# Reading the interface between a nanobody and a B3 domain

The target, from a TF-B3 domain-containing protein of Saliceae: MEMFTKQLTHIDLGRGLELPQYNSNLKPLQHIQGTLELSTIVESAAGTRLPDPVTIHCSAIRGSLVFKTGWYAIARDIGLKSGDTVTFYQEVNGGAQFKLKVRNFR

The starting nanobody (VHH): QVQLVESGGGLVQPRGSLRLSCAASGFISSIDVLSWYRQAPGKEREMVSTIIIRLGLPNYSDSVKGRFTISRDNAKNTVYLHMNSLKPEDTAVYYCNAKGTPGSPWGQGTQVTVSS

Modelled complex:
């Protein structure tokens, strides 16, 4: 189940991934106090998965939800660039497991 | 309208375990988040644990992380708080709260007492 899709900016790569505002799938996260930990499988544009899921920290910063800890390692490890698109999914098997897929800007 | 009823509180010895239940009824499809809070005498009510219902995604305060587990049973519209390794400082009235629905209702509370 797709949570969001976003085309990355240089700010997303440098200061953390800002999640899309006014997204009904993300609305429940706004009720969480403090930092939320999300486990995500990471899949490159070529379909290659990182060997282990990555823990991402999500928190509210100036009223926006942002991925920071863990996100930078993903961006570095798969070589994300401004203009690339990420799609974030919840795995449907009833666990709190997510997947992040990438499409390179071409 | 959403109603919440807590149960499962009681007296327990240190290092013991207890399971609290929060049963939801009414327009439950409107609930985004179900949370456990607690309030000890003379203290402010504090968040203990939270679950995003649709995602099954839990969150915990630092004081209970590793000892408490929140879970849900969708068939019974019930959220559980499994409390292990209980300490006297866990003594409080435990409240269930729903967000995403009008009024953000609370349950009546259930007393947990950990004897020293």
């Amino acid at each position: 189940m797709e949570m969001f899709t976003k085309q990355l900016t240089h700010i997303d790569l440098g200061r953390g991934l800002e999640l899309p505002q006014y997204n009904s799938n993300l609305k429940p996260l706004q009720h969480i106090q403090g930092t939320l930990e999300l486990s995500t499988i990471v899949e490159s544009a070529a379909g290659t998965r990182l060997p282990d899921p990555v823990t991402i920290h999500c928190s509210a910063i100036r009223g926006s939800l942002v991925f920071k800890t863990g996100w930078y390692a993903i961006a570095r490890d798969i070589g994300l660039k401004s203009g690339d698109t990420v799609t974030f999914y919840q795995e449907v098997n009833g666990g709190a497991q997510f997947k992040l897929k990438v499409r390179n800007f071409r | 309208q959403v109603q919440l009823v807590e149960s499962g509180g009681g007296l327990v010895q240190p290092r013991g375990s207890l399971r609290l239940s929060c049963a939801a009824s009414g327009f439950i499809s409107s609930i985004d988040v179900l949370s456990w809070y607690r309030q000890a005498p003379g203290k402010e009510r504090e968040m203990v644990s939270t679950i995003i219902i649709r995602l099954g995604l839990p969150n915990y305060s630092d004081s209970v992380k590793g000892r408490f587990t929140i879970s849900r049973d969708n068939a019974k519209n019930t959220v559980y708080l499994h409390m292990n390794s209980l300490k006297p400082e866990d003594t409080a009235v435990y409240y269930c709260n729903a967000k995403g629905t009008p009024g953000s209702p609370w349950g009546q509370g259930t007393q947990v007492t950990v004897s020293s």

The site combines the target's helical residues K27, P28, L29 and H31, a loop from I32 to T35, and strand residues including M3, L36, L38, Q90 and F98. The nanobody meets it mostly through CDR2, with help from CDR1 and CDR3. Numbering runs sequentially along each chain and follows no antibody scheme.

Every structure and outcome here is a computed prediction, and none comes from an experiment. Each mutant carries one replacement in the binder and is compared with the working design, the best so far.

## CDR1 at the helix, and position 58 in CDR2

Q: The binder's D32 forms a salt bridge with the target's K27 and rests against P28. What does D32N do?

A: Predicted affinity decreases sharply, and the mutant cannot be placed reliably on the target. Asparagine keeps nearly the same shape without the charge, which suggests that the attraction to K27 matters.

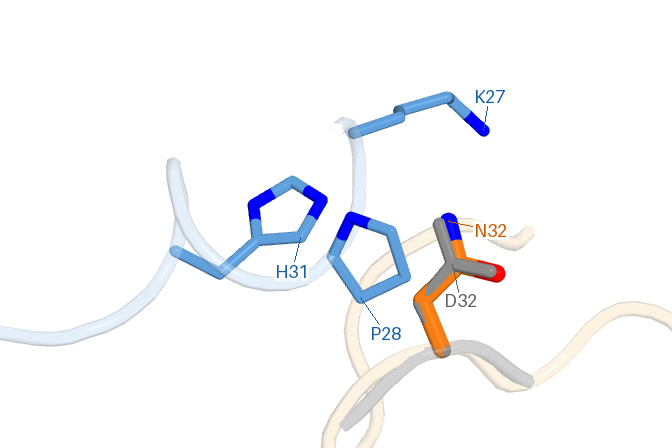
D32N laid onto the earlier design's pose near K27, P28 and H31, with the old side chain gray, the new one orange and target residues blue. Throughout, dashed lines are the polar contacts of just the one model drawn; the text goes by what most predictions agree on, which may be fewer bonds.

Q: How does D32Y fare, with an aromatic ring in place of the acid beside target K27 and P28?

A: It is predicted to be strongly deleterious, again with no trustworthy binding arrangement. Tyrosine can hydrogen bond, but that apparently cannot substitute for an ion pair.

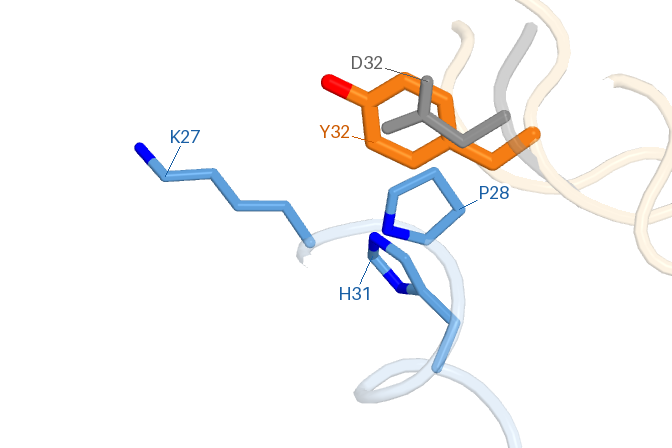
D32Y beside the target's K27, P28 and H31.

Q: In CDR2, P58 only grazes the target's L36. What follows from P58A?

A: The predicted effect is positive, and this mutant becomes the working design. A58 still only grazes L36. A backbone hydrogen bond with target Q90 passes from the binder's L55 to R54, and the binder's N59 loses its packing with L36. Removing proline's constraint may let the loop settle differently, though the contacts do not clearly explain the gain.

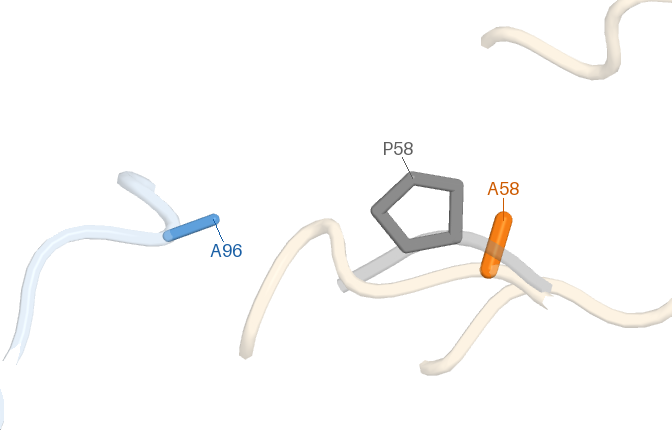
P58A with the target's A96.

Q: D32 now touches target H31 as well as P28, and still pairs with K27. What about D32W?

A: This replacement is predicted to weaken binding greatly, and no dependable pose emerges. Lost charge is again the likely cause, perhaps compounded by bulk.

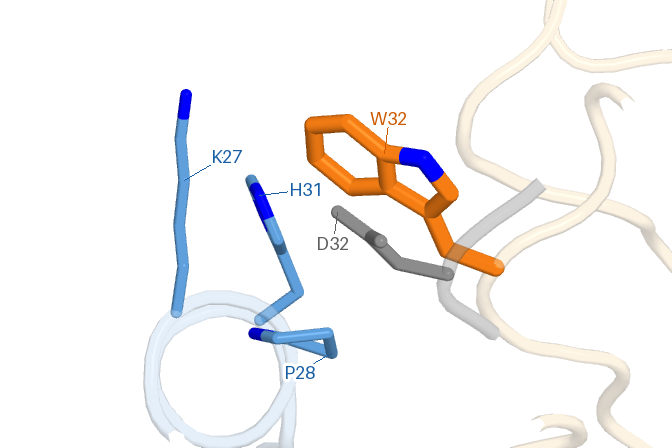
D32W beside the target's K27, P28 and H31.

Q: Next door, V33 leans against the target's H31. What happens with V33T, which exchanges a methyl for a hydroxyl?

A: Predicted affinity increases, and T33 is carried forward. It keeps the H31 contact, while the binder's D32 gains a hydrogen bond to H31 and its N59 gains one to the backbone of target T35. The benefit may be indirect, with a similarly shaped but more polar residue helping others line up.

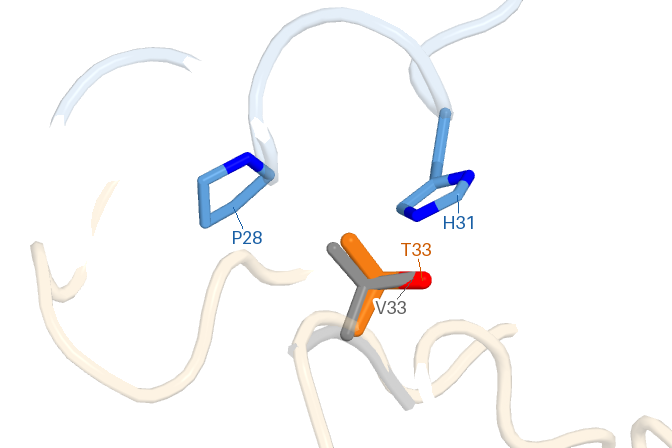
V33T with the target's P28 and H31.

Q: D32 now adds that hydrogen bond to its K27 salt bridge and its packing with P28 and H31. How does the longer acid of D32E compare?

A: It is predicted to be neutral, so D32 stays. Glutamate keeps the salt bridge, the hydrogen bond and the P28 contact. Only the acids hold up here, so charge seems more important than exact length.

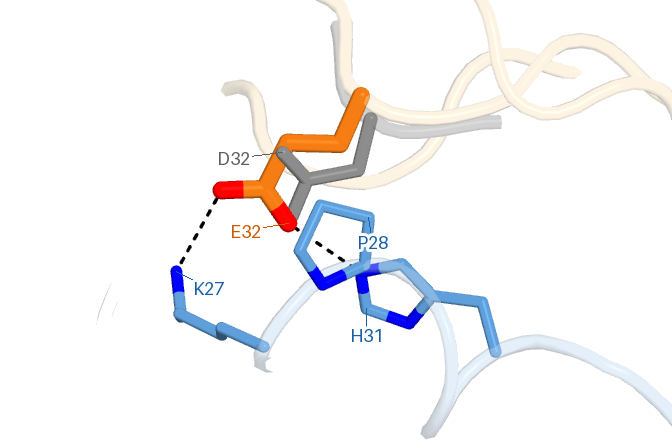
D32E beside the target's K27, P28 and H31.

## CDR2 along the target's loop and strands

Q: The binder's N59 touches target I32 and hydrogen bonds to the backbone of Q33 and T35. What is the effect of N59H?

A: Predicted affinity is about unchanged, and N59 remains. Histidine preserves those bonds and lies along the target from I32 to L36. Elsewhere, the binder's R54 bonds to the backbone of target N25, and its K65 pairs with target E37. The ring appears to do the amide's job, but the extra contacts bring no evident gain.

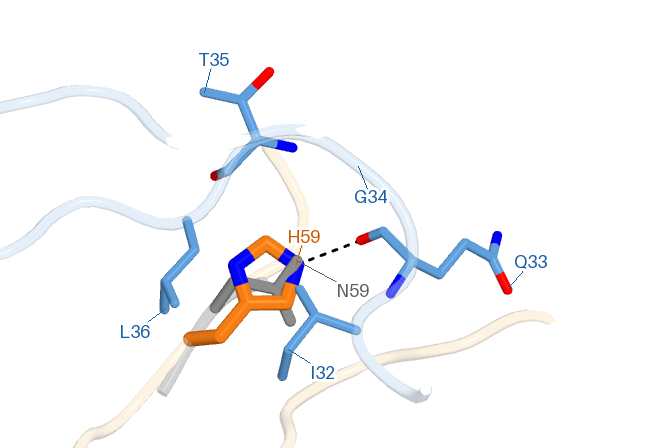
N59H along the target's I32, Q33, G34, T35 and L36.

Q: I52 sits against the target's hydrophobic L29 and I32. What comes of I52M?

A: It is predicted to destabilize the complex substantially. Methionine reaches P28 and L36 as well, but the binder's N59 loses its bond to the T35 backbone. A longer, more flexible side chain may disturb a fit that suits compact isoleucine, so touching more of the target is no guarantee of improvement.

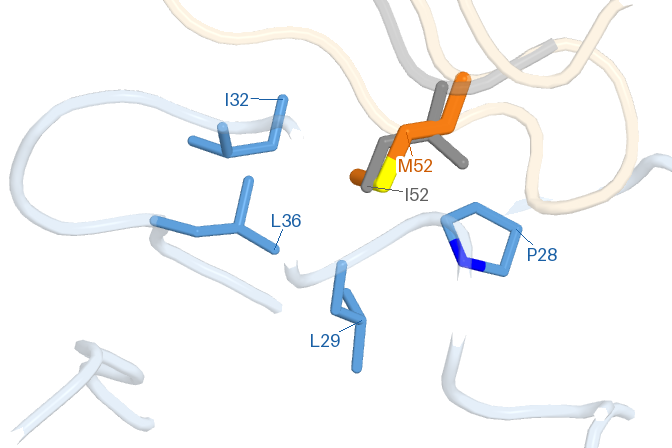
I52M among the target's P28, L29, I32 and L36.

Q: N59T puts a shorter polar residue where asparagine touches I32 and bonds to the Q33 and T35 backbone. How does it do?

A: The predicted effect is strongly negative. Threonine keeps the I32 contact but makes neither hydrogen bond, probably because its hydroxyl cannot reach as far as an amide or a histidine ring.

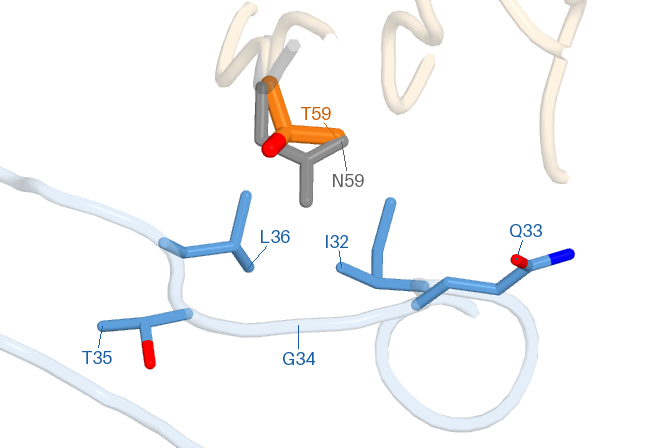
N59T along the target's loop from I32 to T35, with L36.

Q: The binder's R54 makes backbone hydrogen bonds with target Q90 and G94. What does R54K change?

A: The replacement is predicted to be neutral, and arginine stays. The Q90 bond persists and the G94 bond does not. In this design, another long, positive side chain seems to serve equally well.

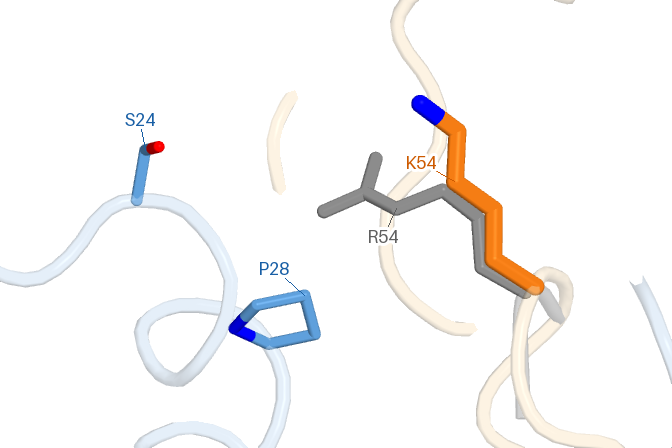
R54K with the target's S24 and P28.

Q: L57 nestles among the target's L36, L38, A96 and F98. How does this hydrophobic patch take L57F?

A: Predicted affinity decreases steeply, and the mutant has no convincing placement. Phenylalanine is hydrophobic too, so the likely problem is shape: its rigid ring may not fit the space leucine fills.

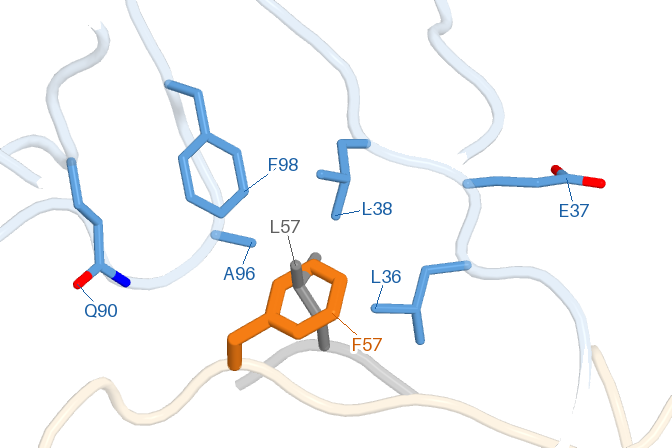
L57F with the target's L36, E37, L38, Q90, A96 and F98.

Q: Leucine is close in size to N59, which touches I32 and bonds to the Q33 and T35 backbone. What is the result of N59L?

A: It is predicted to be highly deleterious, leaving the pose uncertain. Leucine's side chain cannot hydrogen bond. Together with the histidine and threonine mutants, this suggests that the position needs a polar group able to reach the target's backbone.

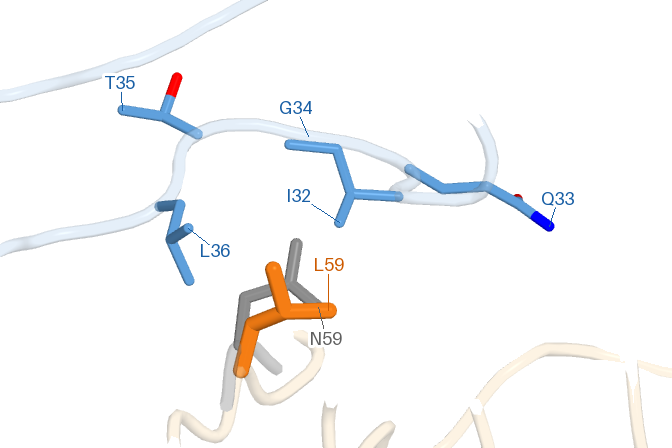
N59L along the target's loop from I32 to T35, with L36.

## CDR2 near the target's N25

Q: The binder's L55 contacts target M3, L29 and F98. What happens when L55Y puts an aromatic ring there?

A: It is predicted to strengthen binding, and Y55 joins the working design. Tyrosine keeps those contacts, extends to N25 and Q90, and hydrogen bonds to the N25 backbone. The binder's R54 trades its Q90 bond for bonds to N25 and the S24 backbone. A ring with a polar tip plausibly suits a hydrophobic surface that has a polar rim.

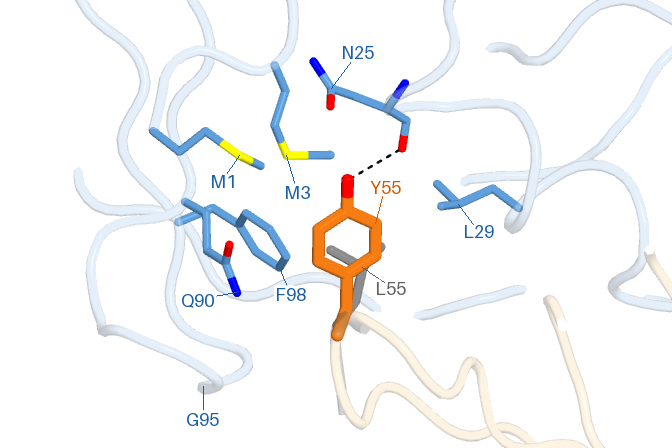
L55Y among the target's M1, M3, N25, L29, Q90, G95 and F98.

Q: With R54 now bonded to target N25 and the S24 backbone, how does R54N fare?

A: Predicted affinity decreases, so R54 is retained. Asparagine loses those bonds and only brushes Q90 and G94. Since lysine was tolerated, although before Y55 arrived, length or positive charge may be what counts.

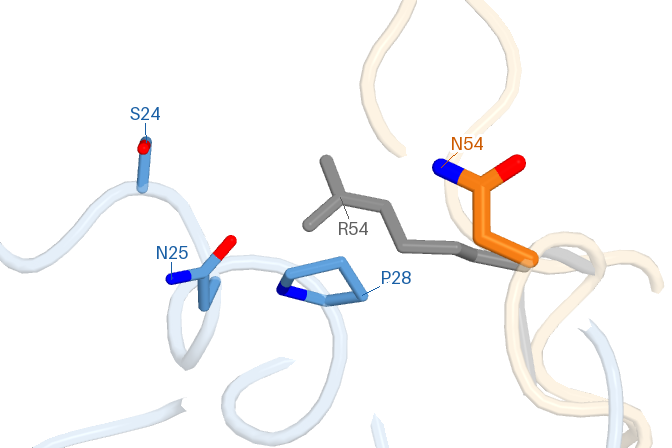
R54N with the target's S24, N25 and P28.

## CDR3 at the helix, and CDR2 on the strands

Q: In CDR3, G100 makes only glancing contact with target K27 and H31. What does adding a side chain through G100Y do?

A: The predicted effect is negative. Y100 finds no lasting partner on the target. The binder's T101 gains a hydrogen bond to K27 and its K65 a salt bridge with E37, but its R72 loses a bond to the backbone of target G94. The loop may depend on glycine's small size or flexibility.

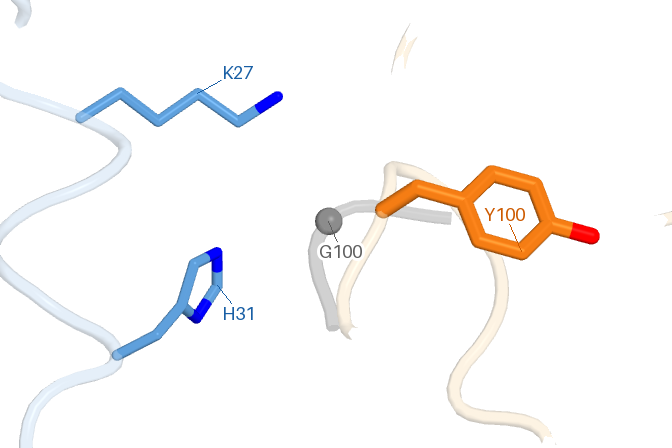
G100Y near the target's K27 and H31.

Q: And G100I, with a branched aliphatic side chain where glycine skims K27 and H31?

A: This too is predicted to weaken binding, and glycine stays. I100 makes no consistent target contact. T101 again bonds to K27, while N59 loses its bond to the T35 backbone. Both bulky residues seem to disturb the binder without adding useful packing.

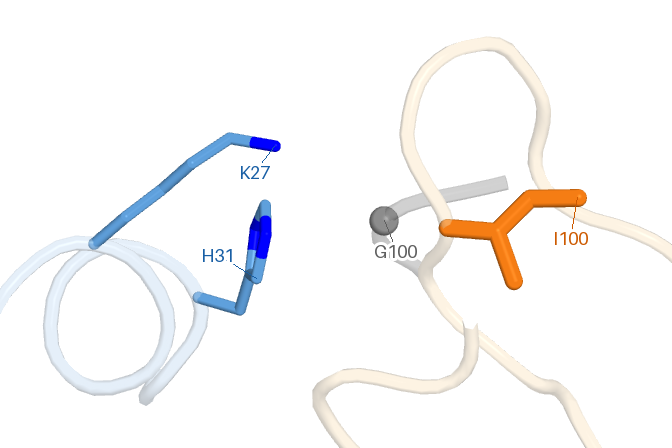
G100I near the target's K27 and H31.

Q: L57I moves the branch point of the side chain lying among target L36, L38, A96 and F98. What is the outcome?

A: It is predicted to destabilize the complex, so leucine remains. Isoleucine touches the same residues, but the binder's R54 loses its bond to the S24 backbone. Branching nearer the main chain may shift CDR2, and the result with phenylalanine also points to a patch sensitive to shape.

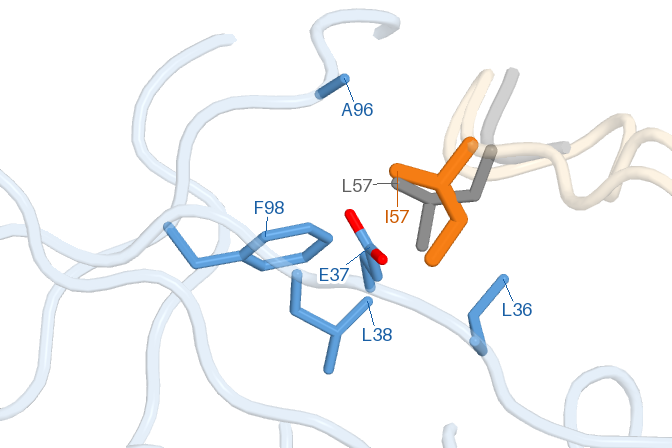
L57I with the target's L36, E37, L38, A96 and F98.

## What the target asks of a binder

The best design overall carries V33T, P58A and L55Y. Its modelled interface is confident, and its predicted affinity is far above that of the starting nanobody.

Its sequence: QVQLVESGGGLVQPRGSLRLSCAASGFISSIDTLSWYRQAPGKEREMVSTIIIRYGLANYSDSVKGRFTISRDNAKNTVYLHMNSLKPEDTAVYYCNAKGTPGSPWGQGTQVTVSS

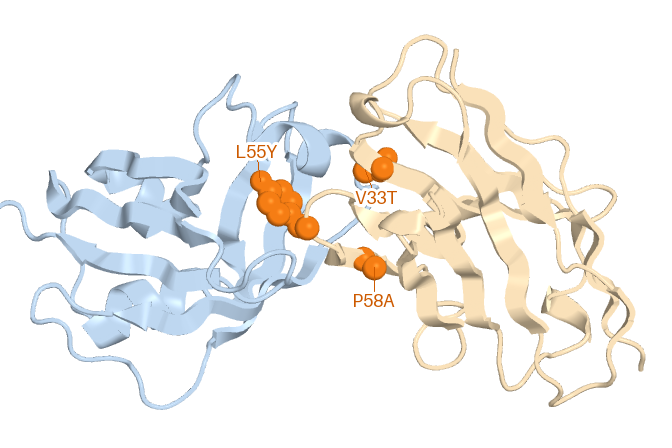
The whole final complex, with the target pale blue, the binder pale orange and the side chains that differ from the start as orange spheres.

At the target's helix, the predictions favor an acid at binder position 32 to pair with K27, and threonine over valine at 33 beside H31. In CDR2 they favor isoleucine at 52 against L29 and I32, leucine at 57 among L36, L38, A96 and F98, and tyrosine at 55 spanning M3, L29, F98 and the N25 backbone. Position 59 does best with asparagine or histidine bonding to the Q33 and T35 backbone, 54 with a long basic residue, and 58 with alanine over proline. The binder's Y37, M47, T50, R72 and K99 also meet the target, but their preferences are untested.

The predictions argue against removing the charge at 32, losing the backbone bonds from 59, reshaping the hydrophobic side chains at 52 and 57, shortening 54 to asparagine, or putting bulk in place of G100.